The starting design is a 63-residue minibinder that lays its second and third helices against a family 7 extracellular solute-binding protein from Enterobacteriaceae, possibly a single domain of it.

Target: MDSTKDKGFFALSAYVAGTRSFYAKKPITKPEDLKGLKIRVQPSPTTIKMIELMGGSPTPISFGEVYTAMQQGVVDGAENNVPSWVQTRHIEIAKVFSEDEHASIPDFLVISIKTWNKLTPEQQQILETAAKKSEAYQQKLWEKIDADTRAQAKAMGGKL

Starting design: MSSPKEEVLEDAEEFLKEVEKNAGKEAYSEIESILKELLGSGLSSEIISLFIALLRYAIETIR

Computed backbone of the complex, before any changes:
Amino acid sequence: MDSTKDKGFFALSAYVAGTRSFYAKKPITKPEDLKGLKIRVQPSPTTIKMIELMGGSPTPISFGEVYTAMQQGVVDGAENNVPSWVQTRHIEIAKVFSEDEHASIPDFLVISIKTWNKLTPEQQQILETAAKKSEAYQQKLWEKIDADTRAQAKAMGGKL
Amino acid sequence: MSSPKEEVLEDAEEFLKEVEKNAGKEAYSEIESILKELLGSGLSSEIISLFIALLRYAIETIR
Repeated sequence: MDSTKDKGFFALSAYVAGTRSFYAKKPITKPEDLKGLKIRVQPSPTTIKMIELMGGSPTPISFGEVYTAMQQGVVDGAENNVPSWVQTRHIEIAKVFSEDEHASIPDFLVISIKTWNKLTPEQQQILETAAKKSEAYQQKLWEKIDADTRAQAKAMGGKL
Repeated sequence: MSSPKEEVLEDAEEFLKEVEKNAGKEAYSEIESILKELLGSGLSSEIISLFIALLRYAIETIR
């Protein structure tokens, strides 16, 4: 937190987004299982390279295109958290969630140092308190949604 | 059209409706408490609007 102040911003809060794992029609428990598979990835050079190094074929498309791409066989699977797999209905096509947890990237609420320094100490405290309370709420919500969607996935015939 | 303060109030109300729909009345009350504190703080509408936007993004589970 404090080390980023030298870079002109710092984080007020960090929110959980769970871990990202592969889901497809078949289990992916080792890198060789990715060979020959087209995997939707976020349009991120880091994620694209990760899939390539593991032996898969990354297909960087927008999140909203994934369902149709899986339905049409343009991709064989994707990677995300359990709530995303269930709530987007990707589970209807790709029923196997291989919980390898290959990535975990929190979402950060950041503020620039310039903006922060324009606030009074009272305003700074209010914003910090709100950020911490929102962090605690988001953690509780995440835990409930993750548990609920895992149960829903089993009811939908999903394999975890 | 609307002032920046009115736009933030409308966005906060819309966000609270989304929270209640997706996570129930307890979640609504917790987020409402946070937003009321921010709205009464003297913070600019831009900062409050950004807070709401980022929190909305963070509680959406779809990436």

The binder's second helix runs along the target from L127 to Y137. Its third helix sets F51 among the target's L109, L127, A130, A131 and S134, and its tail reaches the target's S84 and D107. Every structure and binding change here is a computational prediction, not an observation. Each candidate carries mutations in the binder and is compared with the parent, the best design so far.

Q: Does F51I help or hurt?

A: It is predicted to hurt badly. Phenylalanine spans the largely nonpolar target patch around L109 and A130, whereas with isoleucine no reliable complex emerges. The shorter, branched side chain probably cannot fill that space.

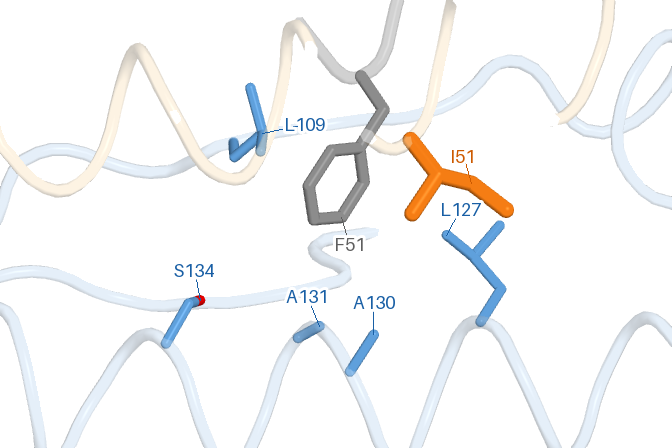
F51I beside target L109, A130 and S134, with the old side chain gray, the new one orange and target residues blue. These views use one predicted model apiece and draw its polar contacts as dashes; the text goes by what most predictions agree on, which may be fewer bonds.

Q: Does A27S compromise recognition of the target?

A: No, predicted recognition improves, and this becomes the parent. Serine rests against the target's Y137 as alanine does, while binder F51 loses touch with target L127. A small hydroxyl may suit the tyrosine's polar edge, but these contacts do not explain the gain.

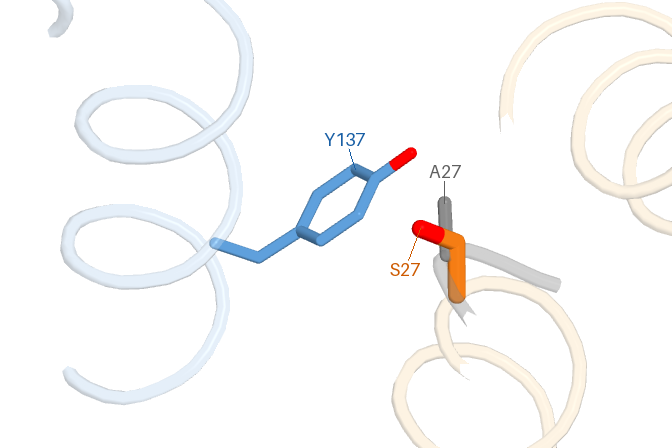
A27S beside target Y137.

Q: What would you expect A58N to do to the strength of binding, if anything?

A: Weaken it, by prediction. Alanine nestles against the target's Y15 and Q138, with a backbone hydrogen bond to Q138. Asparagine keeps only Y15, and binder I47, F51 and Y57 each lose a contact, suggesting that a larger side chain unseats the helix.

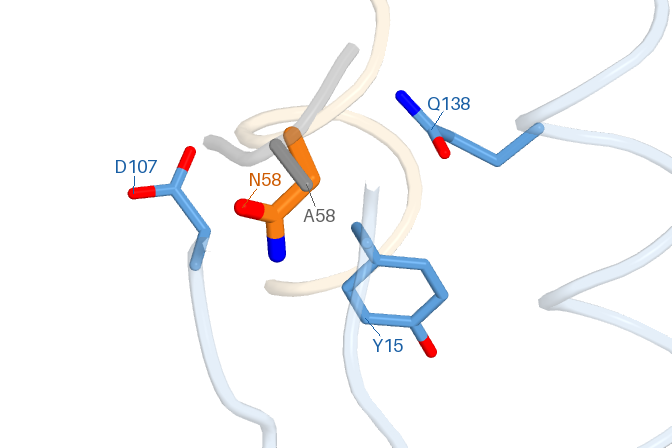
A58N among target Y15, D107 and Q138.

Q: Does L54H weaken the interaction between binder and target?

A: No, the modelled interaction tightens greatly, and the mutation is kept. Both leucine and histidine lie against the target's L109. Histidine offers a flatter, more polar side chain, but the unchanged contact leaves so large a gain unexplained.

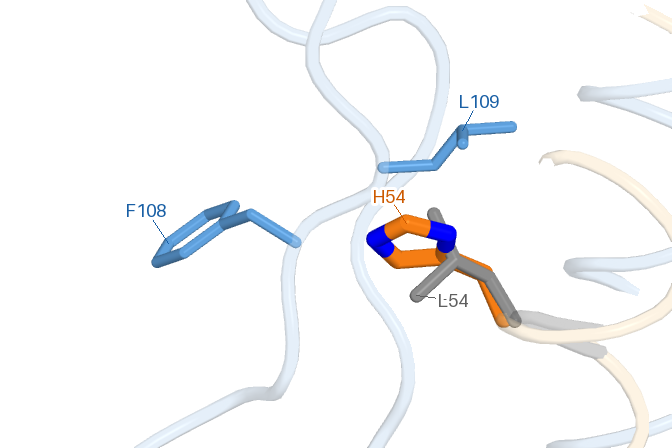
L54H beside target F108 and L109.

Q: What outcome do you predict for complex formation with F51M/E60D?

A: It is predicted to be strongly disfavoured. Methionine holds the target's L109 and A130 and reaches L127, but gives up A131 and S134. Binder position 60 has no lasting target contact either way. Losing the rigid ring is the likelier cause, though the pair does not isolate it.

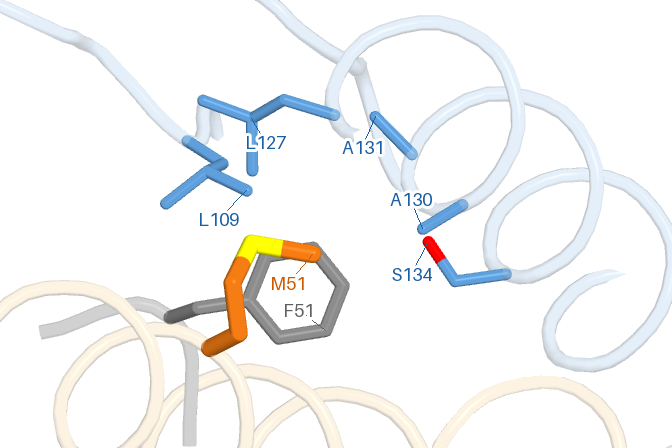
F51M among target L109, L127, A130, A131 and S134.

Q: Does R63K help or hurt?

A: Neither, by prediction, so arginine stays. Lysine preserves the salt bridge to the target's D107 and the backbone hydrogen bond to S84, and adds contacts with target A17 and Q42. The two long, positive side chains seem interchangeable here.

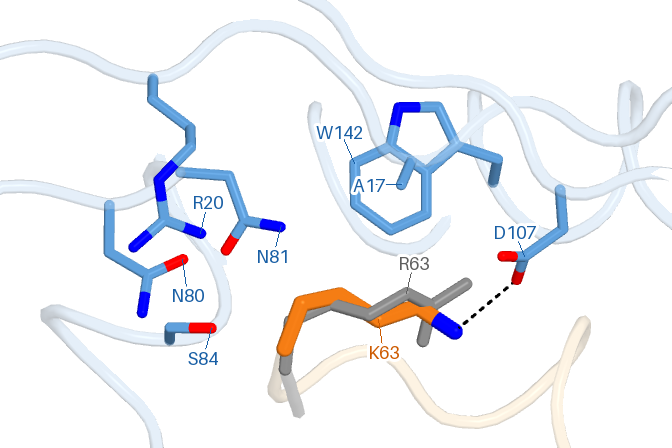
R63K near target A17, S84 and D107.

Q: Does F51Y compromise recognition of the target?

A: Yes, predicted recognition suffers. The new hydroxyl hydrogen-bonds to the backbone of the target's A130, but the ring loses target A131, and binder I34 loses target S134. In this parent, the bond apparently does not pay for the disturbed packing.

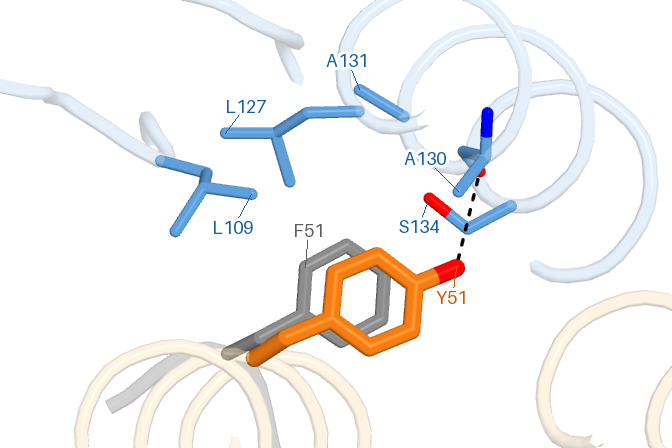
F51Y among target L109, A130, A131 and S134.

Q: What would you expect A58M/I62V to do to binding strength?

A: Probably weaken it, the model says. Methionine keeps the target's Y15 and reaches D107 but abandons Q138, hydrogen bond included. Valine gives up isoleucine's hold on target F63, Q87 and T88 and only grazes P83. Either loss could be responsible.

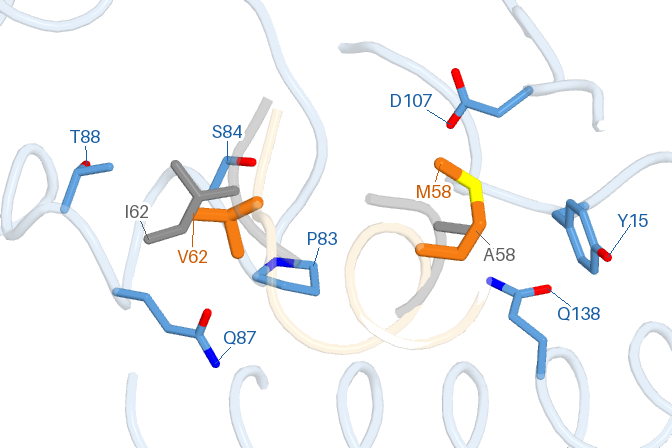
A58M/I62V near target Y15, P83, Q87, T88 and Q138.

Q: Does S41M/G42A weaken the interaction?

A: Yes, the predicted interaction weakens severely. In the parent's loop, S41 leans on the target's I126 and the G42 backbone hydrogen-bonds to the target's Q123, but the candidate has no dependable placement. The turn may need glycine's backbone freedom, or methionine may be too bulky.

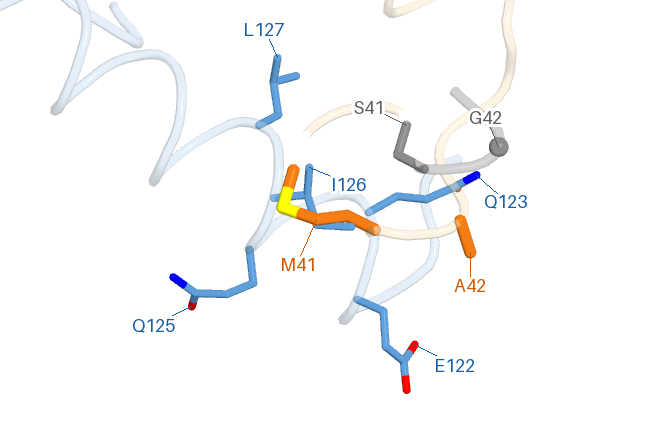
S41M/G42A, laid onto the parent's pose, near target Q123 and I126.

Q: How do you predict A58I/I59E will affect complex formation?

A: Complex formation is predicted to be heavily disfavoured. I58 still touches the target's Y15 and Q138 but loses the backbone hydrogen bond. E59 trades packing on target Q138 and L141 for a hydrogen bond to Y137, and binder L55 loses its grip on target Y15 and S134. New polar links from the second helix apparently cannot compensate, and the two mutations' effects remain entangled.

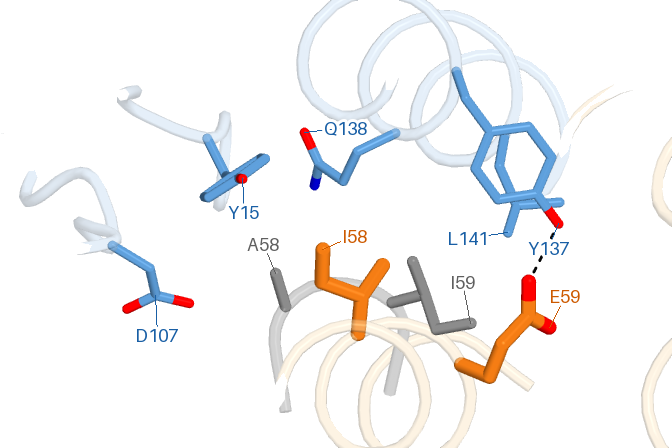
A58I/I59E near target Y15, Y137, Q138 and L141.

Q: Does A23H help or hurt?

A: It helps in the prediction and is carried forward. Alanine, on the binder's first helix, only brushes the target's Y137 and L141, while histidine settles against L141. The longer side chain plausibly closes a gap at the interface's edge.

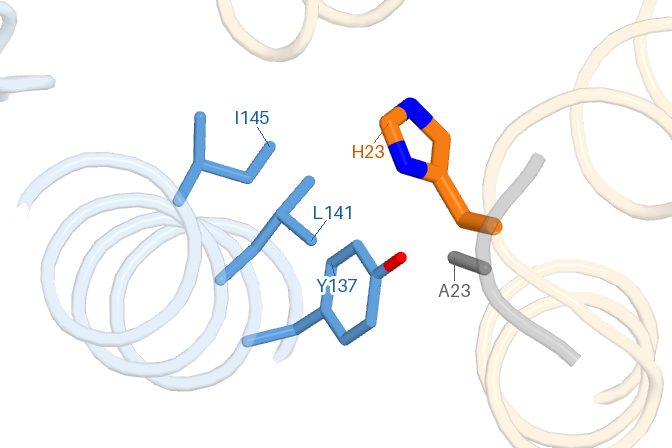
A23H near target Y137, L141 and I145.

Q: Does E37L compromise recognition of the target?

A: No, predicted recognition is essentially unaffected, and the parent stands. Glutamate scarcely reaches the target's I126. Leucine lies against target K133, but binder L38 loses target L127, so gain and loss may cancel.

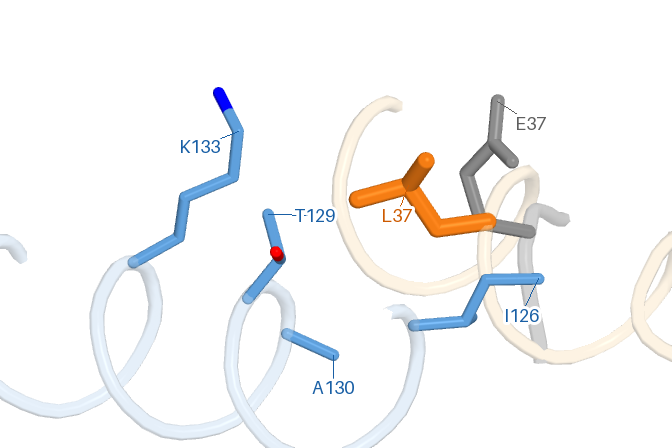
E37L near target I126, A130 and K133.

Q: What, if anything, would you expect S27T/F51N to do to binding?

A: Weaken it sharply, according to the model, which finds no convincing complex. In this parent, S27 both touches and hydrogen-bonds to the target's Y137, and F51 covers the patch around target L109 and A130. Small, polar asparagine there is the natural suspect, given the other replacements of the ring, but threonine may contribute.

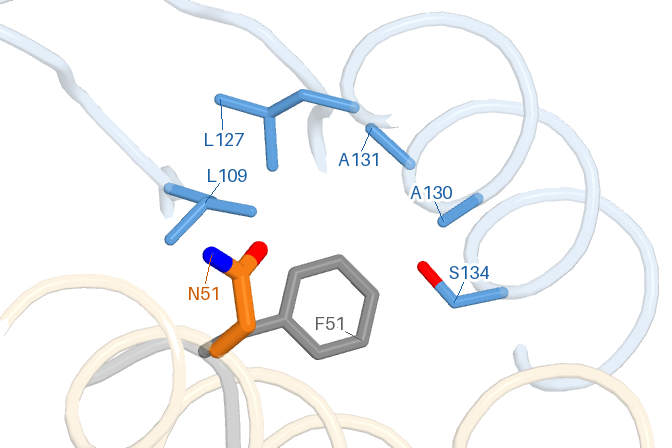
F51N, laid onto the parent's pose, among target L109, L127, A130, A131 and S134.

Q: Does I34Y/T61V weaken the interaction?

A: No, it is predicted to tighten, and both mutations enter the parent. Tyrosine covers the target's A130, K133 and S134, as isoleucine does. Valine keeps the backbone hydrogen bond to target N81 and the packing on P83, W142 and I145, but drops threonine's hydrogen bonds to S84 and Q87. A broader ring or a better match to nonpolar neighbours could explain the gain, so neither mutation can claim it alone.

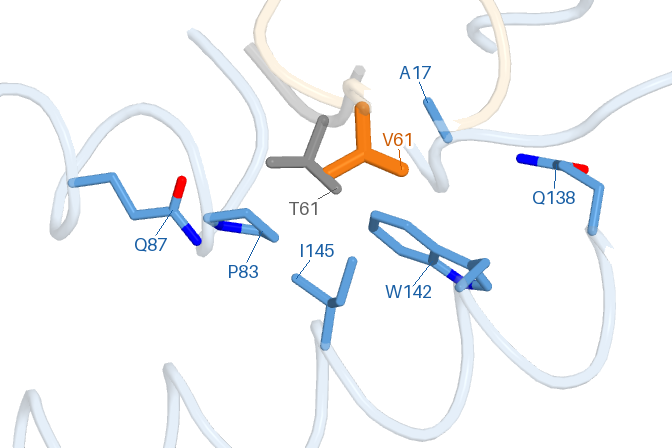
T61V among target P83, Q87, W142 and I145.

Q: What do you predict for complex formation with F51Y in this parent?

A: It is predicted to be about unchanged, so phenylalanine stays. Both rings touch the target's L109 and A130, and tyrosine again hydrogen-bonds to the A130 backbone. This time no packing is lost, which may be why the earlier penalty disappears.

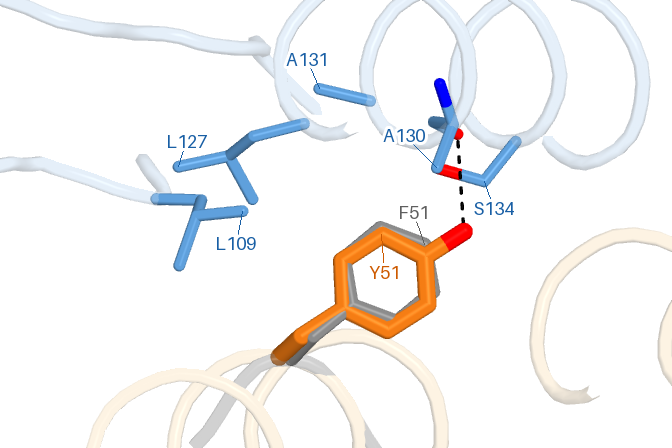
F51Y in the updated parent, near target L109 and A130.

Q: Does Y34D help or hurt?

A: The prediction is that it hurts. Aspartate gains a salt bridge to the target's K133 and a hydrogen bond to Y137, but leaves S134, and binder S27 loses its hold on target Y137. This stretch seems to reward broad coverage more than charge pairing.

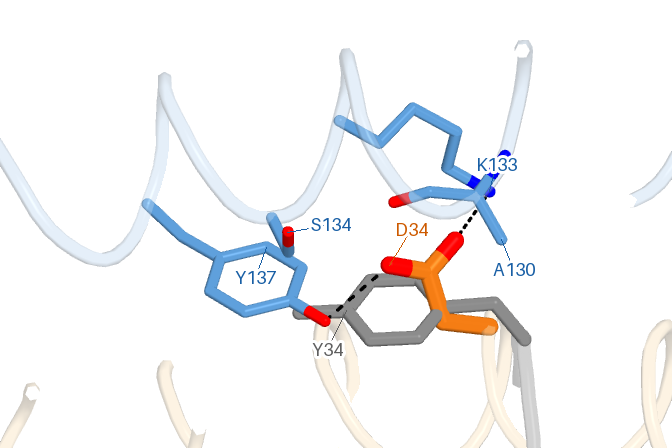
Y34D among target A130, K133, S134 and Y137.

Q: Does E37K/R63E compromise recognition of the target?

A: Yes, predicted recognition is compromised. Binder position 37 hardly meets the target's I126 with either charge. At 63, arginine's packing on target A17 and I105 and its backbone hydrogen bonds to Q42 and S84 give way to a simple touch on Q42. An acid near the target's D107 is the likelier culprit, though it is not tested alone.

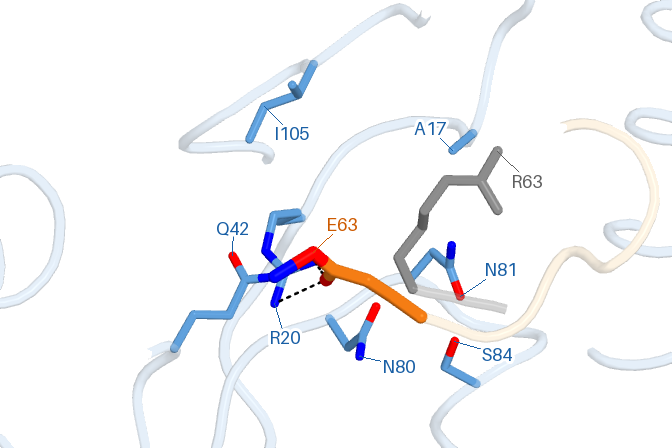
R63E near target A17, Q42, S84 and I105.

The best design overall carries A23H/A27S/I34Y/L54H/T61V. It is predicted to bind far better than the start, with a confidently modelled interface.

Final design: MSSPKEEVLEDAEEFLKEVEKNHGKESYSEIESYLKELLGSGLSSEIISLFIAHLRYAIEVIR

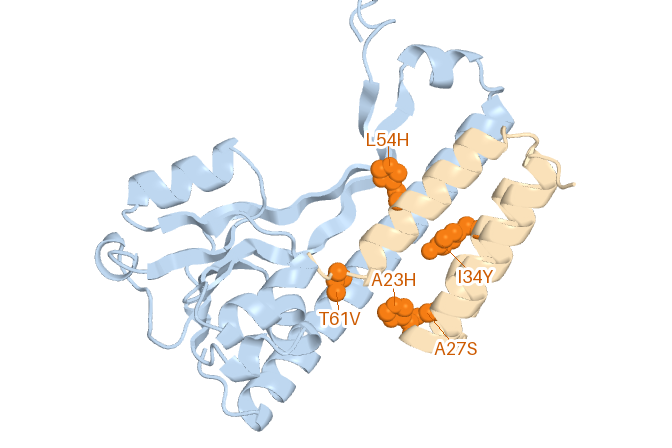
The whole final complex, with the target pale blue, the binder pale orange and side chains that differ from the start as orange spheres.

So what does this target want? The predictions favour an aromatic ring at binder position 51, over the target's L109 and A130, with phenylalanine the safer choice and tyrosine tolerated in one setting. Beside it, histidine at 54 is strongly favoured over leucine, and position 58 does best as a small alanine against target Y15 and Q138.

Toward the target's Y137 and L141, they favour serine at binder position 27, histidine at 23 and a retained isoleucine at 59. Tyrosine at 34, across target A130, K133 and S134, is favoured together with valine at 61, against target P83, W142 and I145. The tail does well with isoleucine at 62 and arginine or lysine at 63, while position 37 shows little preference between glutamate and leucine.

The predictions argue against losing the ring at 51, enlarging 58 or placing aspartate at 34. On evidence from paired mutations only, they also discourage altering the S41–G42 loop, shortening 62 or putting an acid at 59 or 63. New hydrogen bonds and salt bridges do not appear to repay the loss of close packing on this surface.